# Reading the interface between a minibinder and a glutathione transferase

Target, glutathione transferase from Favolaschia claudopus: MVLKFYASPFPVAGGGIVALALAEKQAAFDFVPIDLKTKEQKTAEYMALNPFGKVPAINDDGFVMYESRAICRYVDEKFAGQGTTLVPKGTKERALVEQAVSVESMTLFPPLDKVVWEVVVKPERGLAPDQAIVGKGLKEISDTLDVYEGILGKHRYLAGDDFTLADLVHCGYLPFLVEKGVDIMTAKERPNVARWWNELMSRPTWVKLQAEGMKSTV

Starting binder, 94 residues: MFKSLTELWKFFREKGVNPSKNIEIFLVAWTLLQLNGGDKDKLLKFYDKVDKMPEEEQKKVYAKVADKFKKNYGEELSFEYIKKAVDEFVKVLV

Predicted starting complex, target first:
Amino acid sequence: MVLKFYASPFPVAGGGIVALALAEKQAAFDFVPIDLKTKEQKTAEYMALNPFGKVPAINDDGFVMYESRAICRYVDEKFAGQGTTLVPKGTKERALVEQAVSVESMTLFPPLDKVVWEVVVKPERGLAPDQAIVGKGLKEISDTLDVYEGILGKHRYLAGDDFTLADLVHCGYLPFLVEKGVDIMTAKERPNVARWWNELMSRPTWVKLQAEGMKSTV
Amino acid sequence: MFKSLTELWKFFREKGVNPSKNIEIFLVAWTLLQLNGGDKDKLLKFYDKVDKMPEEEQKKVYAKVADKFKKNYGEELSFEYIKKAVDEFVKVLV
Repeated sequence: MVLKFYASPFPVAGGGIVALALAEKQAAFDFVPIDLKTKEQKTAEYMALNPFGKVPAINDDGFVMYESRAICRYVDEKFAGQGTTLVPKGTKERALVEQAVSVESMTLFPPLDKVVWEVVVKPERGLAPDQAIVGKGLKEISDTLDVYEGILGKHRYLAGDDFTLADLVHCGYLPFLVEKGVDIMTAKERPNVARWWNELMSRPTWVKLQAEGMKSTV
Repeated sequence: MFKSLTELWKFFREKGVNPSKNIEIFLVAWTLLQLNGGDKDKLLKFYDKVDKMPEEEQKKVYAKVADKFKKNYGEELSFEYIKKAVDEFVKVLV
């Protein structure tokens, strides 16, 4: 039985993070689209998969889990030995990946999530963005990118010289800002962030995912 | 008329300036626009008037900008920083 992957049809956000991990692992999966517009994720049927009523989720032959970043770790282990290794085996190397993922989740993502809500979600519902929230979020994102600039001056990627989960988790939500014309990732004053971001956005897995969208491998 | 930060961001980019170069300057620009109804022509008239004032009068005027900035973003900015940011923003507008 191939892994079932439940997400919005759009290859962004938490679903996009998992979809990219599956692509990097060359994993076989069956995509099950969840319609966020009709709030399918809030139905009793879906909430049996994720009690928080959010996408993404997976079902691997009866083993169900949710949380995009945790799913990526599961997928990396399940498909070990094929595709890209996302979490290295060495104790110190893994620790640095976990450190960088934690920074993304706890420092970068919260303000980013608020900005995306204001400039993407609310307008789709006919609501005006709260510009104070957007401004504060952009400032917090920019402050984090200033720190990333120093890290990326010393290493090719956020957790070392290899692409890992630490880099991959940035591909879910930051593209929303770029789509809205907020090109915060490519400022010339942060040449290392810009190089890093351009490398992420040029990965064949990412390019193929954006061009083809979410679809089953089988 | 600038009705959103994303519109102002696009305007800076059209002028060859990436706001992430100094996000605080960008947010001061937004704050100043809000105090002038989002209208760049009103802002330019305001700037021309303030730039001709003695420094002590400028400080009183830009204190209003500092207060609104602190309310929205939680940072206290000096008069010198705000004046520099306003001067730089006006260069983008022209």

The site combines a helical stretch of the target, Gln131 to Asp143, with nearby Val119, Lys180 and a loop running from Gly181 to Arg190. Residues numbered above 100 belong to the target, and all others mentioned belong to the binder. Each variant is compared with the working design, the best one so far. All structures and binding effects here are computed predictions, not laboratory measurements.

## The hydrophobic patch and target Lys139

Problem: Binder Trp9 rests against target Leu138, Val182 and Ile184 and hydrogen-bonds to Asp183, while Glu24 forms a salt bridge with Lys139. Does mutating Trp9 to Ala and Glu24 to Val affect binding at all?

Solution: Yes, predicted binding weakens, and the starting design stays. No reliable pose emerges. Losing either the large ring or the charge pair could be responsible.

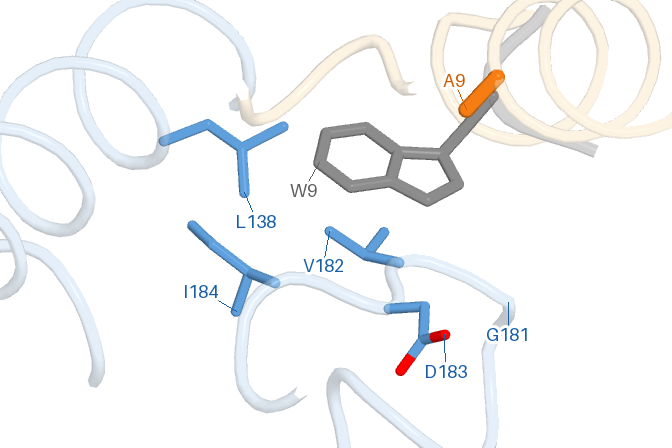
Trp9 to Ala near target Leu138, Val182 and Ile184, with the old side chain gray, the new orange and the target blue. Only one of the repeated predictions is pictured each time, with dashes for its possible hydrogen bonds; a bond that most other predictions lack is treated as absent in the text.

Problem: Binder Ile23 touches target Lys139 and Ser142 and shares Leu138 with Trp9. Does Trp9 to Tyr with Ile23 to Phe improve or worsen binding?

Solution: It worsens predicted binding and leaves the pose uncertain. Tyrosine may not reproduce tryptophan's reach and hydrogen bond, or phenylalanine may crowd the target helix.

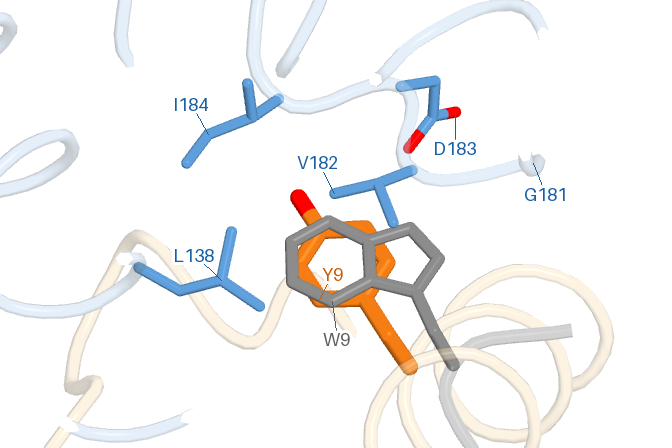
Trp9 to Tyr near target Leu138, Val182, Asp183 and Ile184.

Problem: Binder Glu24 and Glu75 both pair with target Lys139, though Glu24 also lies near the negative Asp143. Is binding preserved with Glu24 to Arg and Glu75 to His?

Solution: No, it is predicted to fall, with no dependable placement. Arginine could complement Asp143, but removing both acidic partners of Lys139 probably costs more.

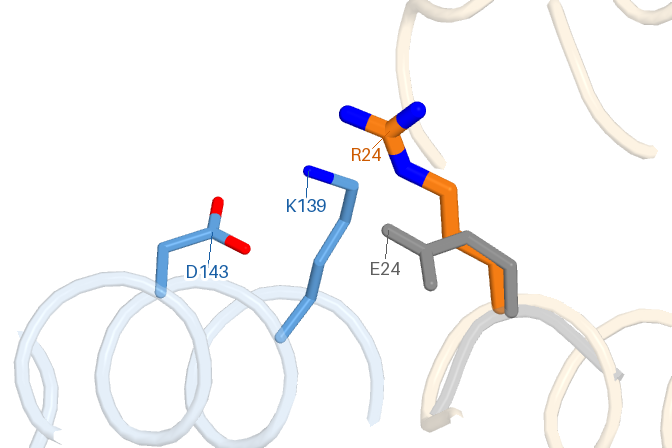
Glu24 to Arg, overlaid on the earlier pose, near target Lys139 and Asp143.

## Around the first helix and beyond the contact surface

Problem: Binder Ser4, in a loop, grazes target Gln131, and Leu43, in helix 3, has no lasting target contact. Would Ser4 to Ala and Leu43 to Ala make the complex more or less stable?

Solution: Much more stable in the prediction, so this becomes the working design. Ala4 still only grazes Gln131 and Ala43 gains no partner, leaving the improvement unexplained by contacts.

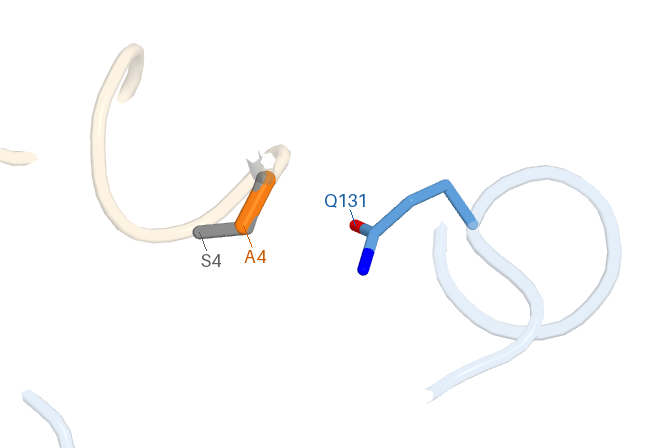
Ser4 to Ala beside target Gln131.

Problem: Next to Ala4, binder Leu5 makes a backbone hydrogen bond to target Gln131 and leans on Val134. Is Ala4 to Thr with Leu5 to Pro an improvement?

Solution: No, it is a large predicted regression, without a trustworthy pose. Proline lacks a backbone amide hydrogen and may break that bond, although threonine could also contribute.

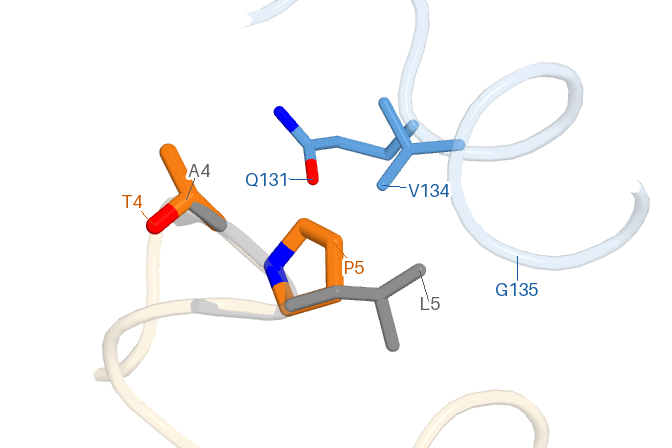
Leu5 to Pro and Ala4 to Thr, overlaid on the earlier pose, near target Gln131 and Val134.

Problem: Binder Trp30, in helix 2, lies against target Gln131, the hydrogen-bond partner of Leu5. Do Leu5 to Ser and Trp30 to Thr do anything to binding?

Solution: Yes, modelled binding weakens sharply, and the binder's position is unresolved. Two small polar side chains probably cover Gln131 and Val134 poorly.

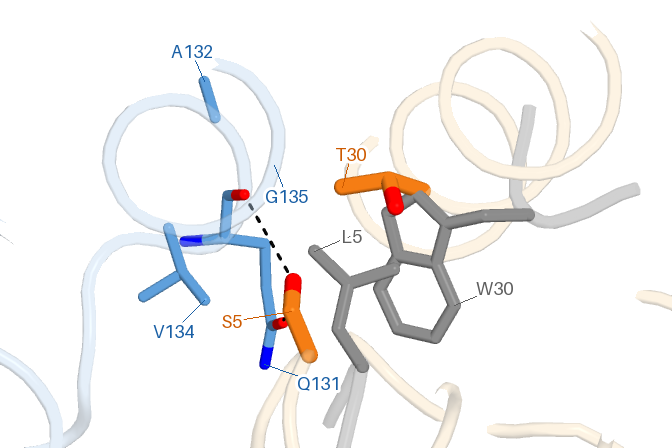
Leu5 to Ser and Trp30 to Thr near target Gln131 and Val134.

Problem: Binder Thr6 brushes target Lys180 and Val182, while Lys45, in helix 3, makes no consistent contact. Do Thr6 to Ile and Lys45 to Glu help or hurt binding?

Solution: They improve predicted binding, and both are carried forward. Ile6 settles against target Val119 and Val182, while Glu45 stays out of contact. Added hydrophobic packing is a plausible cause, though the two mutations are not tested separately.

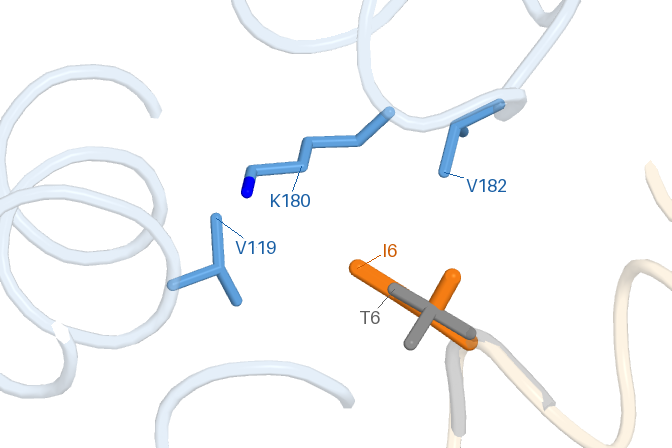
Thr6 to Ile near target Val119, Lys180 and Val182.

Problem: Binder Ile6 now meets those two valines, and Leu27, in helix 2, covers target Gly135 and Lys139. Does binding survive Ile6 to Trp and Leu27 to Trp?

Solution: It is predicted to drop greatly, and no convincing pose remains. One or both rings are probably too bulky for spaces that suit aliphatic side chains.

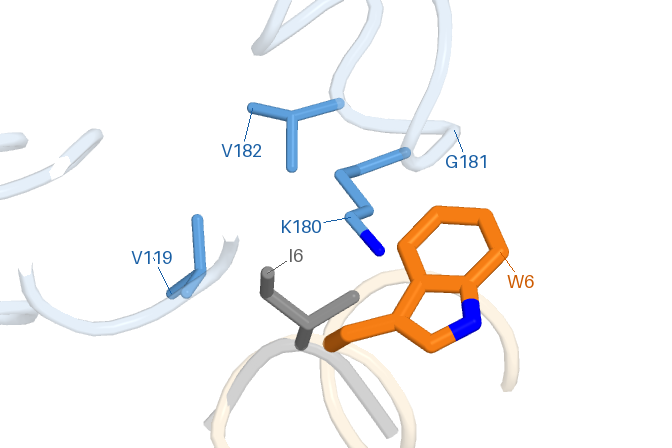
Ile6 to Trp, overlaid on the earlier pose, near target Val119 and Val182.

## Along the target helix

Problem: Binder Trp30 contacts target Gln131, and loop residue Glu75 pairs with Lys139. With Trp30 to His and Glu75 to Asp, would the complex be more or less stable?

Solution: About equally stable as modelled, so the working design is unchanged. His30 keeps the Gln131 contact, Asp75 scarcely reaches Lys139, and Glu24 loses both its salt bridge and its closeness to Asp143. Reduced repulsion may offset the lost attraction.

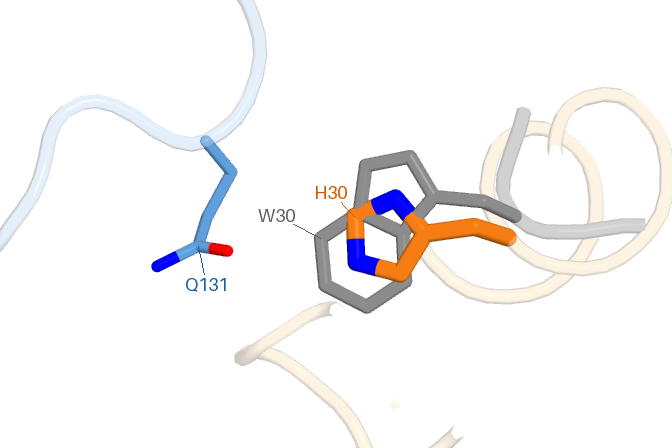
Trp30 to His beside target Gln131.

Problem: Binder Ala4 lightly touches target Gln131, and Tyr81, in helix 5, has no regular target partner. Do Ala4 to Ser and Tyr81 to Phe represent an improvement?

Solution: Yes, a predicted improvement, and both enter the working design. Neither position changes its contacts, but Ile6 gains packing against target Lys180. Since gains accompany both directions of the serine and alanine swap, indirect effects from positions 43 and 81 seem the likelier explanation.

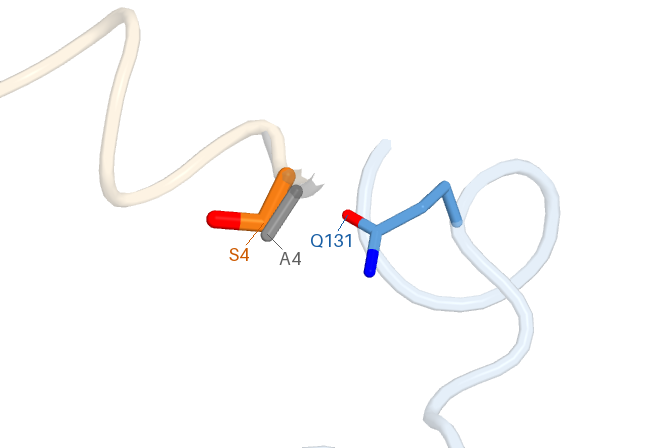
Ala4 to Ser beside target Gln131.

Problem: Binder Arg13, in helix 1, forms a salt bridge with target Asp183, and Ile23 sits against Lys139 and Ser142. Do Arg13 to Lys and Ile23 to His alter binding?

Solution: Yes, computed binding is far weaker, with no clear pose. Lysine keeps the charge but changes its geometry, and polar histidine may fit badly where isoleucine packs.

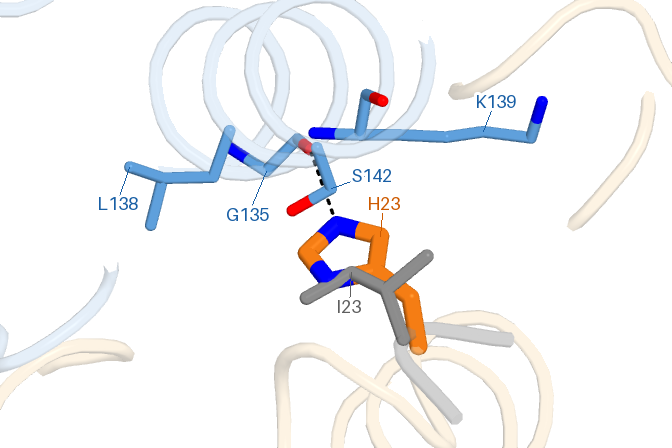
Ile23 to His near target Leu138, Lys139 and Ser142.

Problem: Binder Leu27 and Tyr73, from helices 2 and 4, meet over target Gly135 and touch Lys139 and Lys136 respectively. Do Leu27 to Thr and Tyr73 to Val improve or worsen binding?

Solution: They greatly worsen predicted binding, and new contacts cannot be assigned. Glycine has no side chain, so shorter binder residues may fail to reach this surface.

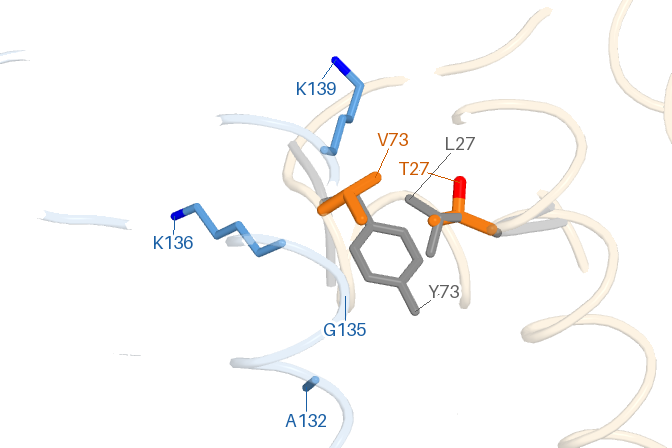
Tyr73 to Val and Leu27 to Thr near target Gly135, Lys136 and Lys139.

## Across the target loop and helix

Problem: Binder Arg13 pairs with target Asp183, and Glu24 with Lys139. Is binding preserved after Arg13 to Phe and Glu24 to Asp?

Solution: No, it is predicted to decline. Asp24 keeps its salt bridge and avoids Asp143, but Phe13 touches Asp183 without pairing charges. Trp9 also loses its hydrogen bond, and Ile6 its Lys180 contact. Poorer polar bonding around Asp183 is a likely cause.

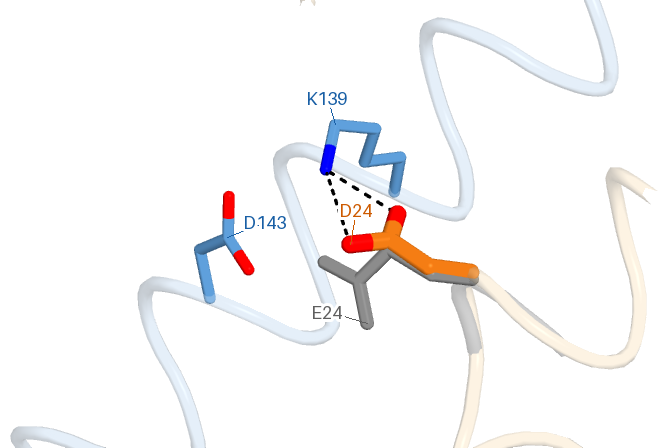
Glu24 to Asp near target Lys139 and Asp143.

Problem: Binder Trp9 spans target Leu138, Val182 and Ile184, while loop residue Ser20 skims Ile184, Ala187 and Arg190. Would Trp9 to Thr and Ser20 to Gln raise or lower the complex's stability?

Solution: The modelled complex is far less stable and has no well-defined arrangement. Every variant replacing Trp9 fares worse, suggesting that its ring matters, although each carries a second mutation.

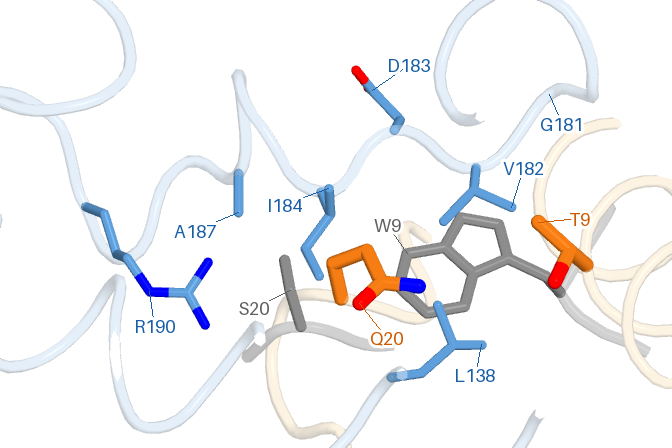
Ser20 to Gln and Trp9 to Thr near target Leu138, Ile184 and Arg190.

Problem: In binder helix 1, Glu7 has no persistent target contact, and Lys10 hydrogen-bonds to the backbone of target Lys180. Are Glu7 to Asp and Lys10 to Glu an improvement?

Solution: No, predicted binding is neither better nor worse, and they are not kept. Neither new residue holds a contact, and Ile6 loses Val182. A new hydrogen bond from Arg13 to the backbone of target Gly181 may compensate.

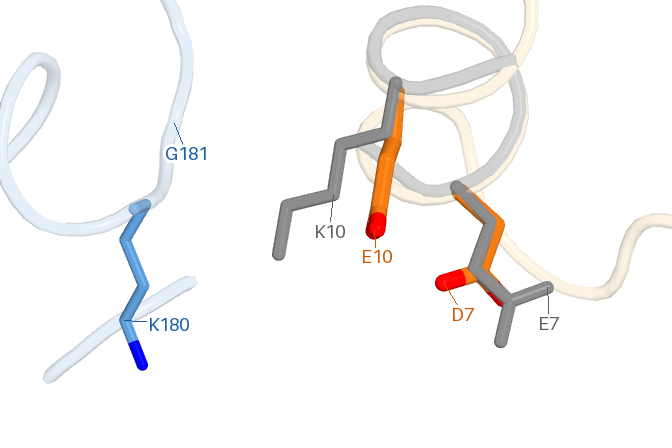
Lys10 to Glu and Glu7 to Asp near target Lys180 and Gly181.

Problem: Binder Leu27 and Tyr73 still cover target Gly135 and the neighboring lysines. Do Leu27 to Ala and Tyr73 to Leu make any difference?

Solution: Yes, predicted binding weakens greatly, leaving no credible pose. Both replacements are nonpolar but smaller, so, as with threonine and valine, inadequate reach is a reasonable inference.

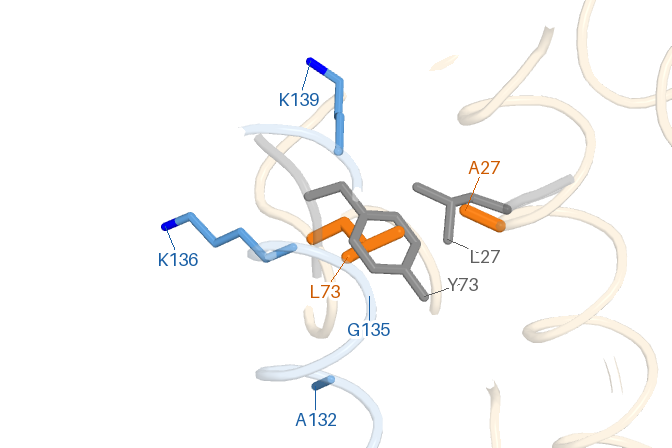
Tyr73 to Leu and Leu27 to Ala near target Gly135, Lys136 and Lys139.

## The whole interface

The best design carries Thr6 to Ile, Leu43 to Ala, Lys45 to Glu and Tyr81 to Phe, with position 4 back at serine. Its interface is modelled confidently, and it is predicted to bind far better than the start.

Final sequence: MFKSLIELWKFFREKGVNPSKNIEIFLVAWTLLQLNGGDKDKALEFYDKVDKMPEEEQKKVYAKVADKFKKNYGEELSFEFIKKAVDEFVKVLV

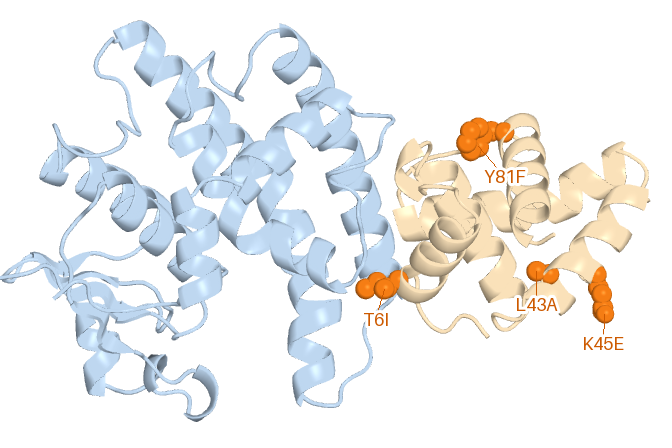
The final complex, with the target pale blue, the binder pale orange and side chains that differ from the start as orange spheres.

The predictions favor a binder that covers the target's hydrophobic patch with tryptophan at position 9 and isoleucine at 6, while Trp9 and Arg13 bond to target Asp183. Along the target helix, they favor aliphatic Leu5 and Ile23, with Leu27 and Tyr73 reaching Gly135. Acidic residues at 24 and 75 suit target Lys139, although those salt bridges appear dispensable in one variant. Positions away from the interface may also help, for reasons the contacts do not reveal.

Because the mutations come in pairs, individual preferences remain inferences. The predictions favor avoiding proline or serine at 5, smaller residues at 9, 27 and 73, tryptophan at 6 and 27, rings at 13 and 23, and the removal of both negative charges beside target Lys139.